# Shaping an antibody against holo-[acyl-carrier-protein] synthase

The target, holo-[acyl-carrier-protein] synthase from unclassified Bacillota, possibly one domain of it: MIGVDIIKISRVYNLQDDFPERILSSDEYKRYLSFEDEENKARFLATRWASKEAYVKASGNKTIDFRKISVMSDESGRPHLYVNGKECGEVSLSHDGYAIAVVLIKE

The starting antibody Fv: VH: EVQLQESGPSLVKPSQTLSLTCSVTGDSKSANSASWIRKFPGNKLEYMGYINLPGNKFYHPSLKSRISITRDTSKNQHYLQLSSVTTEDTATYYCANSNLEYWGEGTLVTVSA VL: DIVLTQSPATLSVTPGDSVSLSCRASQSVRLLLHWYQQKSHESPRLLIKYANKLASGIPSRFSGSGSGTDFTLSINSVETEDFGMYFCQQMYKLPYTFGGGTKLEIK

Computed backbone of the complex, before any changes:
């Protein structure tokens, strides 16, 4: 099952101040706050938001708490998707004014 | 939510390797990342290192040659090894999740001849 | 390493008093500063995360403020269960570091 989502990065500037806390996992939120540059913060938030939407589309799990989904990069910079701490499927991210995420869930 | 519990020996001789296990349980098992912290006599806390969700590691520079943090994700366990211990390694050892939101109960390890 | 200096080292109060505990960082940690309580024979308990956000299950008499290098933990109307050690901790730069603690004790 494949899910895809796209988020205009500029949308994150118009969200409620608590939005990152409501959607980012604990590990993602720490990474988000560590960025000094607002553009990098915006891109990080938008890509993780898109990833979680793509996961919902791929899994059909419309009620999952987004904070239980983590998209974290390994040492090579490759992103990995985790649900409740367990690696789940595959994810790929790209951005250029928009953030796009593709999630592939194996049976 | 998440519950952490340290286990291992309470007494270790100088020059030996200290080995501790952190077992993670609870309603959410999303905490497959771990941090290790120790508290010395006199209430000084030291962050020892971590292993994060993808498996990236950090070790405190003063411990870098002696410390190993590993995990077994199938068992929801994390492991601390500290080699070549001295009496200065006597402390209460804690495991916690990567962001130090949930801590284990701690285990006192005494290094004594 | 970023040094966190807590003051005072000991604070003697009567239940019902309101108090403020100080944590000063040797360089900016932005908002990535946390406060913990540790009672005798217990593990640390997270009180305040990211300088000013109340952790889950923590009474509203606890609050945090500050950013950069100067941070304050406030306890409005101290209760008998509040006595113990209080630590600040930064997660901005590795290695993460803790303050030396403030002991809150009954007068």
């Amino acid at each position: 099952m494949i899910g895809v989502d796209i988020i205009k990065i500029s949308r994150v500037y118009n969200l409620q101040d608590d939005f990152p806390e409501r959607i980012l996992s604990s590990d993602e939120y720490k990474r988000y706050l560590s960025f000094e540059d607002e553009e990098n913060k915006a891109r990080f938030l938008a890509t993780r938001w898109a990833s979680k939407e793509a996961y919902v589309k791929a899994s059909g799990n419309k009620t999952i708490d987004f904070r239980k989904i983590s998209v974290m990069s390994d040492e090579s910079g490759r992103p990995h998707l985790y649900v409740n701490g367990k690696e789940c499927g595959e994810v790929s991210l790209s951005h250029d004014g928009y953030a796009i995420a593709v999630v592939l869930i194996k049976e | 939510e998440v519950q952490l519990q340290e286990s291992g020996p309470s007494l270790v001789k100088p020059s030996q390797t200290l080995s501790l296990t952190c077992s993670v349980t609870g309603d959410s098992k999303s905490a497959n990342s771990a941090s290790w912290i120790r508290k010395f006599p006199g209430n000084k806390l030291e962050y020892m290192g971590y292993i994060n969700l993808p498996g990236n590691k950090f070790y405190h520079p003063s411990l870098k040659s002696r410390i190993s943090i590993t995990r077994d994700t199938s068992k929801n366990q994390h492991y601390l090894q500290l080699s070549s211990v001295t009496t200065e390694d006597t402390a209460t050892y804690y495991c916690a999740n990567s962001n130090l939101e949930y801590w284990g109960e701690g285990t006192l390890v005494t290094v004594s001849a | 390493d970023i040094v966190l200096t807590q003051s005072p080292a000991t604070l003697s109060v009567t239940p019902g008093d309101s108090v403020s505990l100080s944590c000063r960082a040797s360089q900016s940690v932005r908002l990535l500063l946390h406060w913990y309580q540790q009672k005798s024979h217990e593990s640390p308990r997270l009180l305040i995360k990211y300088a000013n956000k109340l952790a889950s299950g923590i009474p509203s008499r606890f609050s945090g403020s500050g950013s950069g290098t100067d941070f304050t933990l406030s306890i409005n109307s101290v209760e008998t269960e509040d006595f113990g050690m209080y630590f600040c901790q930064q997660m901005y730069k590795l290695p993460y570091t803790f303050g030396g603690g403030t002991k809150l004790e009954i007068k």

Antibody residues carry the prefix H: (heavy) or L: (light) and are numbered sequentially along each chain. Target residues have no prefix. Every structure and effect described here is computed, not measured.

The site has two parts. The light chain and CDR-H3 meet a largely helical stretch from Glu21 to Glu36. CDR-H1 and CDR-H2 meet strands and loops around Met72 to Glu75, Tyr82 and Gly85. Each design is compared with the baseline, the best design so far.

## 1. H:P54I

The binder is altered by H:P54I, and its predicted grip loosens greatly. In CDR-H2, H:Pro54 rests against Met72, Ser73 and Asp74. With isoleucine, no reliable binding arrangement emerges. Proline's compact ring restricts the backbone, so it may supply a loop shape that hydrophobicity cannot replace.

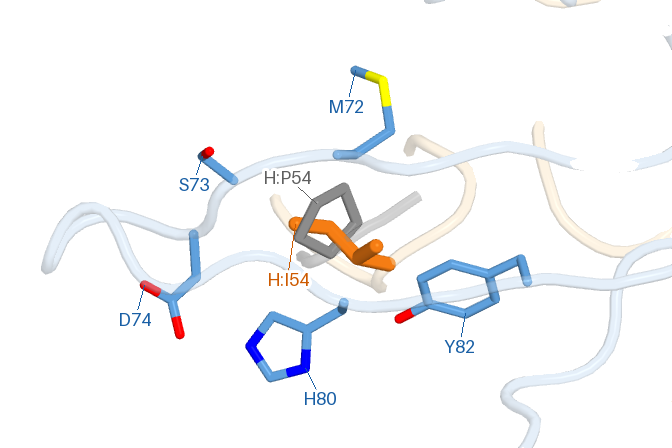
H:P54I near Met72, Ser73 and Asp74, with the old side chain gray, the new one orange and target residues blue. The close-ups each come from a single predicted structure, whose polar contacts are dashed; the discussion ignores those that don't recur across predictions.

## 2. H:S30N and L:Y96L

The pair H:S30N and L:Y96L is predicted to be strongly affinity-lowering. H:Ser30 has no stable partner, whereas L:Tyr96 hydrogen-bonds to Lys30. Leucine's side chain cannot make that bond, a plausible cause, but the new complex is uncertain and neither change is isolated.

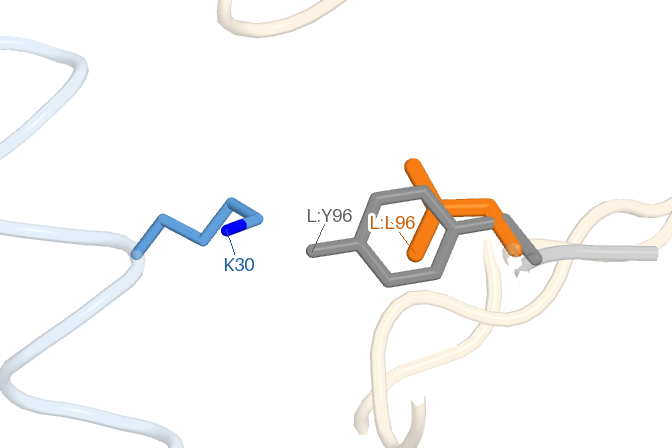
L:Y96L beside Lys30, with the variant laid onto the baseline pose.

## 3. H:S33R

H:S33R in CDR-H1 strongly disfavors modelled binding. The serine only grazes Asp27. Arginine could in principle pair with that acid, yet the antibody can no longer be placed confidently, perhaps because the long side chain lacks room.

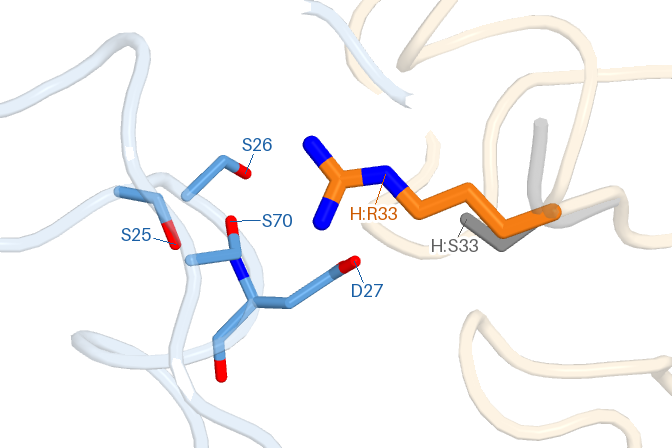
H:S33R superimposed on the baseline pose, near Ser25, Ser26, Asp27 and Ser70.

## 4. H:P54V

With H:P54V, the predicted hold on the target is much weaker. Valine is close to proline in size, but the packing along Met72 to Asp74 gives way to an uncertain pose. This suggests that the ring's geometry matters beyond its bulk.

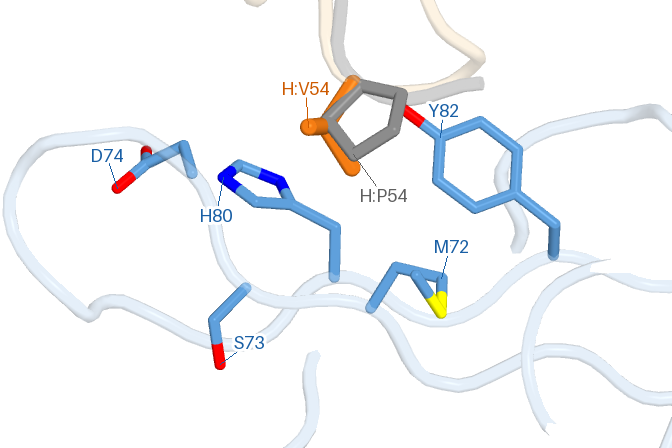
H:P54V near Met72, Asp74 and Tyr82.

## 5. H:E101K

Variant H:E101K is computed to lower affinity sharply. H:Glu101 in CDR-H3 hydrogen-bonds to Ser26, while the lysine design has no dependable pose. Reversing the charge and replacing an acceptor with a donor may upset this polar contact.

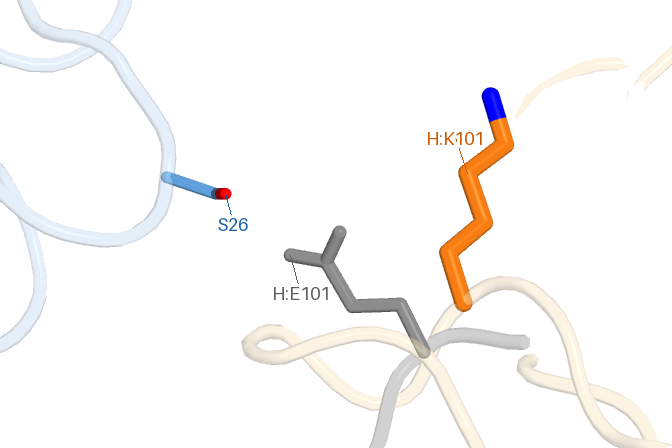
H:E101K beside Ser26.

## 6. H:N56H

H:N56H in CDR-H2 weighs heavily against predicted binding. The asparagine hydrogen-bonds to the backbone of Ser73 and Glu75 and lies against Asp74 and Glu75. Histidine leaves the complex unresolved, possibly because its ring cannot match the amide's bonding geometry.

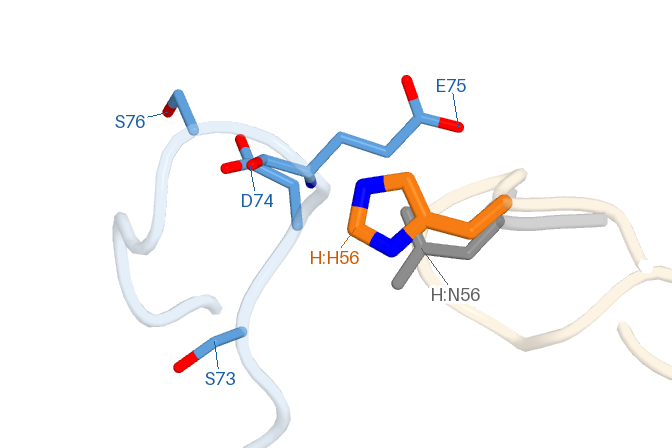
H:N56H overlaid on the baseline pose, near Ser73, Asp74 and Glu75.

## 7. L:M91D

The binder is altered by L:M91D, and its predicted grip tightens greatly. In CDR-L3, methionine simply lies against Lys30. Aspartate keeps that contact and adds a salt bridge, so charge pairing probably explains the gain.

Elsewhere, H:Lys29 gains a backbone-to-backbone hydrogen bond with Asn84 and contact with Gly85, while H:Asn99 loses its bond to the Ser26 backbone. This design becomes the baseline.

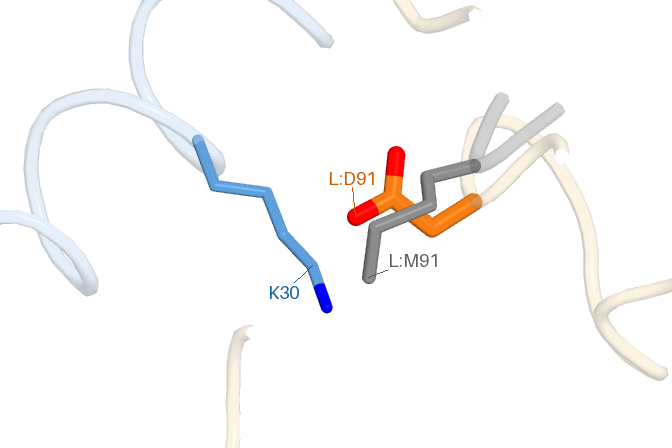
L:M91D beside Lys30.

## 8. H:N56E

Variant H:N56E is predicted to be affinity-lowering. Glutamate retains the packing on Asp74 and Glu75 and the bond to the Glu75 backbone. However, the bond to Ser73 disappears, as does H:Pro54's contact with that residue. The new negative charge also sits close to Glu75, where repulsion is likely.

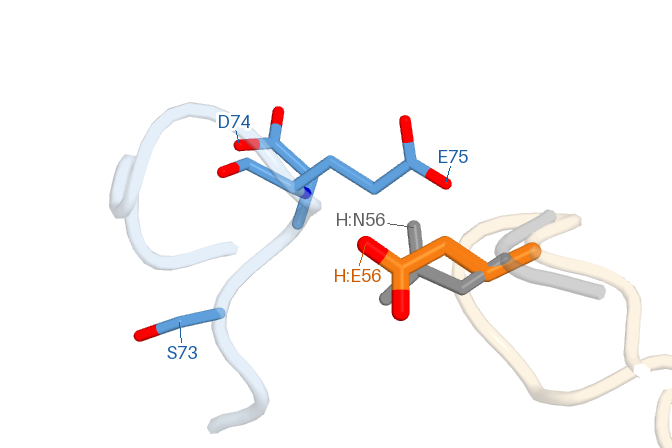
H:N56E near Ser73, Asp74 and Glu75.

## 9. H:K29M

H:K29M in CDR-H1 favors modelled binding. Methionine gives up the backbone hydrogen bond with Asn84, still touches Asn84 and Gly85, and now reaches Lys68. An uncharged chain may sit more comfortably than lysine beside that positive residue.

H:Ser33 also gains a hydrogen bond to Asp27, and L:Arg30 bonds to the Phe35 backbone. The change joins L:M91D in the baseline.

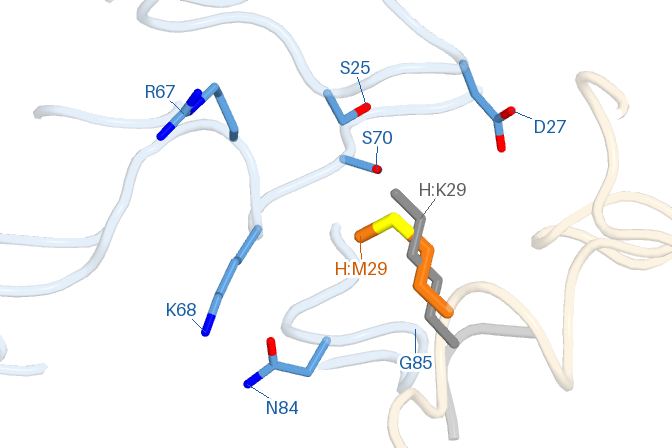
H:K29M near Lys68, Asn84 and Gly85.

## 10. H:P54Y and L:Y96G

Together, H:P54Y and L:Y96G loosen the predicted grip severely. In the baseline, H:Pro54 touches Tyr82 as well as Met72 to Asp74, and L:Tyr96 both leans on and hydrogen-bonds to Lys30. The variant has no trustworthy pose. Crowding at the first position, a gap at the second, or both could be responsible.

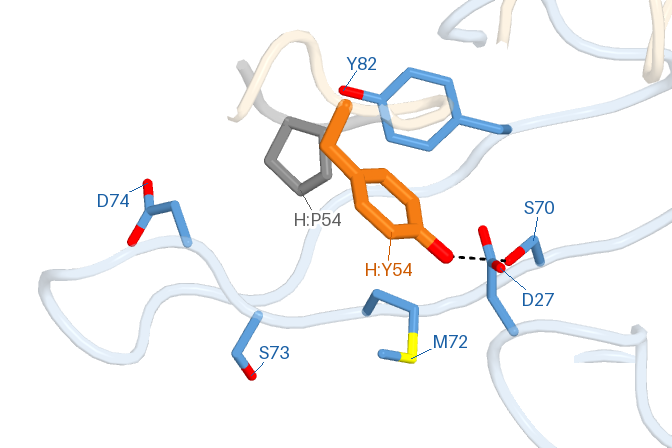
H:P54Y near Met72, Ser73, Asp74 and Tyr82.

## 11. L:D91Y

Variant L:D91Y has much lower computed affinity. Tyrosine still lies against Lys30 and hydrogen-bonds to it through its own backbone, but the salt bridge is gone. A bulky neutral ring appears to suit this lysine less than a short acid does.

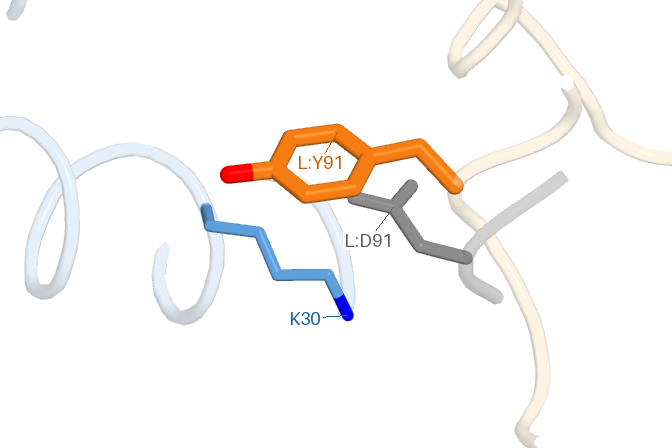
L:D91Y beside Lys30.

## 12. L:R30G

L:R30G in CDR-L1 disfavors predicted binding. Arginine hydrogen-bonds to the Phe35 backbone and rests against Glu36, whereas glycine makes no lasting contact. Reaching this target loop probably takes a long side chain.

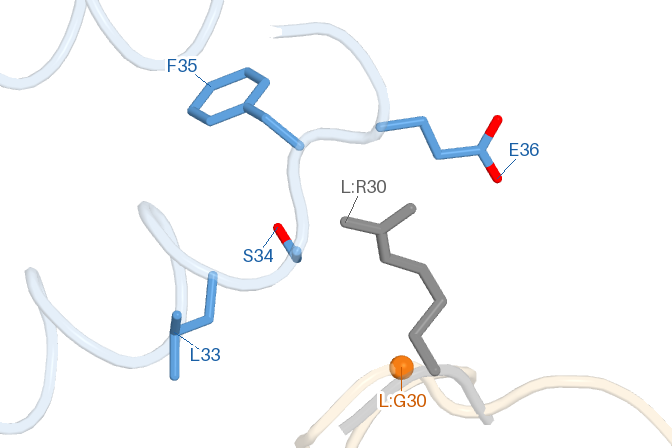
L:R30G near Ser34, Phe35 and Glu36.

## 13. H:S30H and L:Y92L

The binder is altered by H:S30H and L:Y92L, and its modelled grip tightens. H:His30 just brushes Ser26, where serine had no stable contact. At L:92, tyrosine's hydrogen bond to Glu36 gives way to leucine packing against Ser34.

New hydrogen bonds link H:Ser28 to the Asn84 backbone, H:Asn99 to Ser26, and L:Arg30 to the Ser34 backbone. Meanwhile, H:Met29 leaves Gly85, H:Ser33 loses its bond to Asp27, and L:Asp91 loses its salt bridge. The gain may reflect this wider resettling, and neither change can be credited alone. Both enter the baseline.

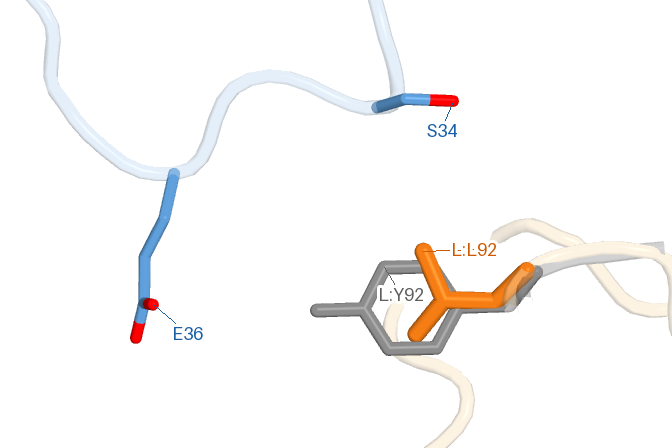
L:Y92L near Ser34 and Glu36.

## 14. H:P54W

Variant H:P54W is expected to be strongly affinity-lowering. Proline's fit against Met72 to Asp74 and Tyr82 gives way to an ill-defined complex. Tryptophan offers more surface, but apparently cannot make up for the lost proline shape.

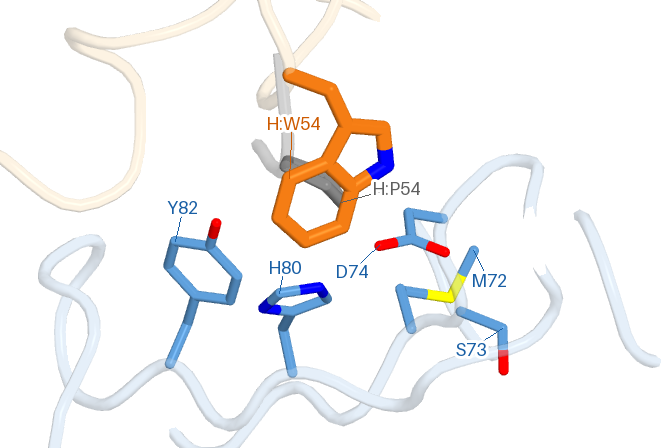
H:P54W near Met72, Asp74, His80 and Tyr82.

## 15. H:M29V and H:P54K

Combining H:M29V with H:P54K strongly disfavors computed binding. H:Met29 contacts Lys68 and Asn84, which a shorter valine might not reach, but the new contacts cannot be read reliably. Given the earlier single changes, losing H:Pro54 could be enough, so valine's effect stays unknown.

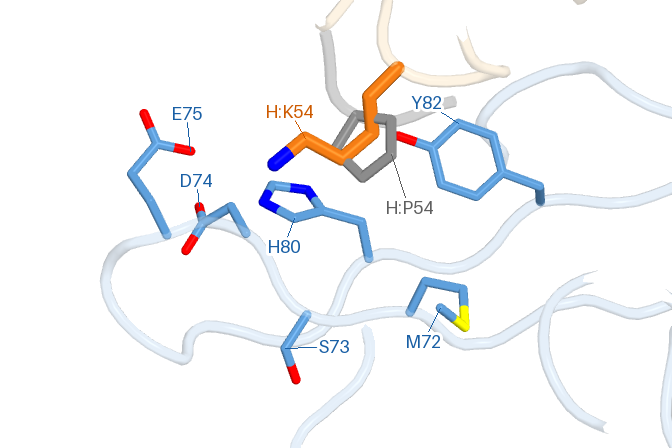
H:P54K near Met72, Asp74, Glu75 and Tyr82.

## 16. H:P54R and L:D91E

With H:P54R and L:D91E, the predicted hold weakens drastically. In the baseline, L:Asp91 touches Lys30 and bonds to it through its own backbone. Glutamate preserves the charge, while arginine displaces the proline. No convincing pose results, so we cannot tell whether the longer acid alone would be tolerated.

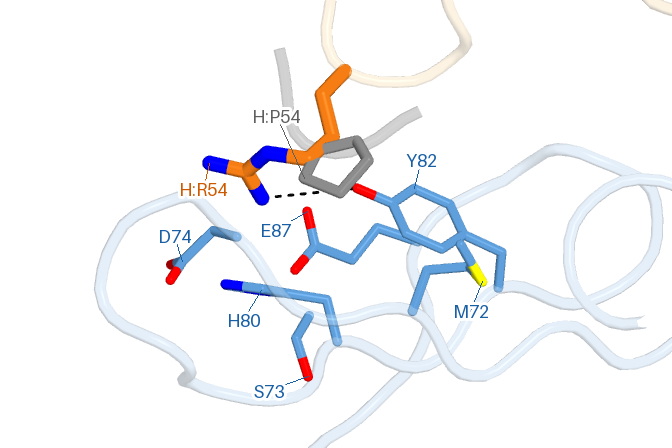
H:P54R near Met72, Asp74, Tyr82 and Glu87.

## 17. H:L53F

H:L53F in CDR-H2 strongly disfavors predicted binding. Like leucine, phenylalanine lies against Tyr82 and Gly85. It also touches Asp27 and hydrogen-bonds to Tyr82 through its own backbone. These contacts do not explain the loss, a reminder that added contacts need not improve a design.

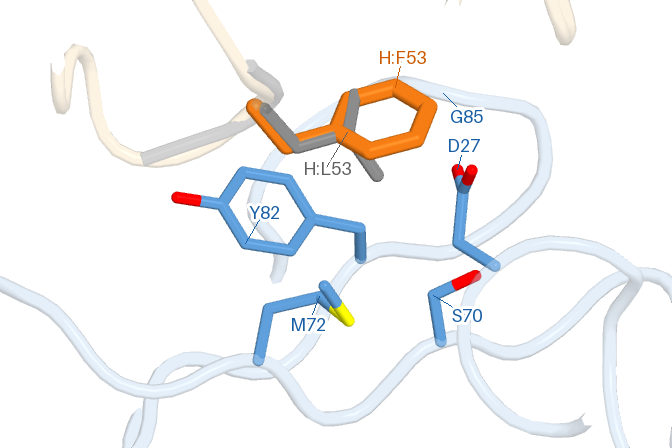
H:L53F near Asp27, Tyr82 and Gly85.

## The best design

Design 13 is the best overall, with predicted binding far better than the start. It carries H:K29M, H:S30H, L:M91D and L:Y92L.

Its sequence: VH: EVQLQESGPSLVKPSQTLSLTCSVTGDSMHANSASWIRKFPGNKLEYMGYINLPGNKFYHPSLKSRISITRDTSKNQHYLQLSSVTTEDTATYYCANSNLEYWGEGTLVTVSA VL: DIVLTQSPATLSVTPGDSVSLSCRASQSVRLLLHWYQQKSHESPRLLIKYANKLASGIPSRFSGSGSGTDFTLSINSVETEDFGMYFCQQDLKLPYTFGGGTKLEIK

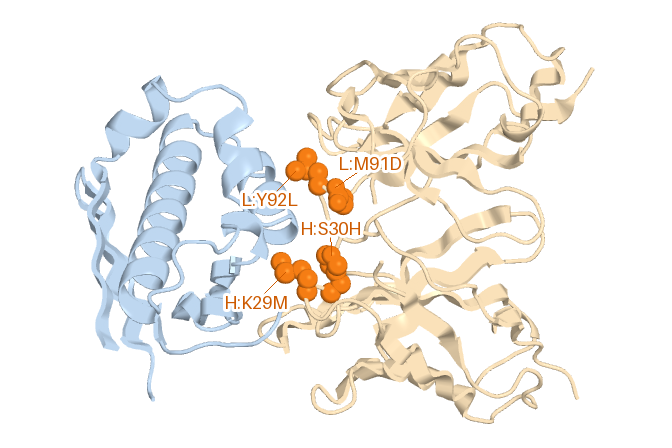
The whole final complex, with the target pale blue, the binder pale orange and side chains that differ from the start as orange spheres.

## What this target wants

On the strand-and-loop side, the predictions favor an unchanged CDR-H2: H:Leu53 against Tyr82 and Gly85, H:Pro54 against Met72 to Asp74, and the neutral amide of H:Asn56 bonding to the target backbone. In CDR-H1, uncharged H:Met29 is preferred to lysine beside Lys68.

On the helical side, they favor a short acid at L:91 next to Lys30, although its salt bridge does not persist in the best design, and a long hydrogen-bond donor, L:Arg30, reaching the backbone from Leu33 to Phe35. H:His30 and L:Leu92 are supported only as a pair. Keeping L:Tyr96 on Lys30 seems prudent, though it is never changed alone. Other contacts, including L:Tyr50 on the helix, H:Ser98 with Asp27 and the L:Lys53 salt bridge with Glu21, remain untested.

Above all, the predictions argue against replacing H:Pro54. They also disfavor arginine at H:33, phenylalanine at H:53, histidine or glutamate at H:56, lysine at H:101, glycine at L:30 and tyrosine at L:91.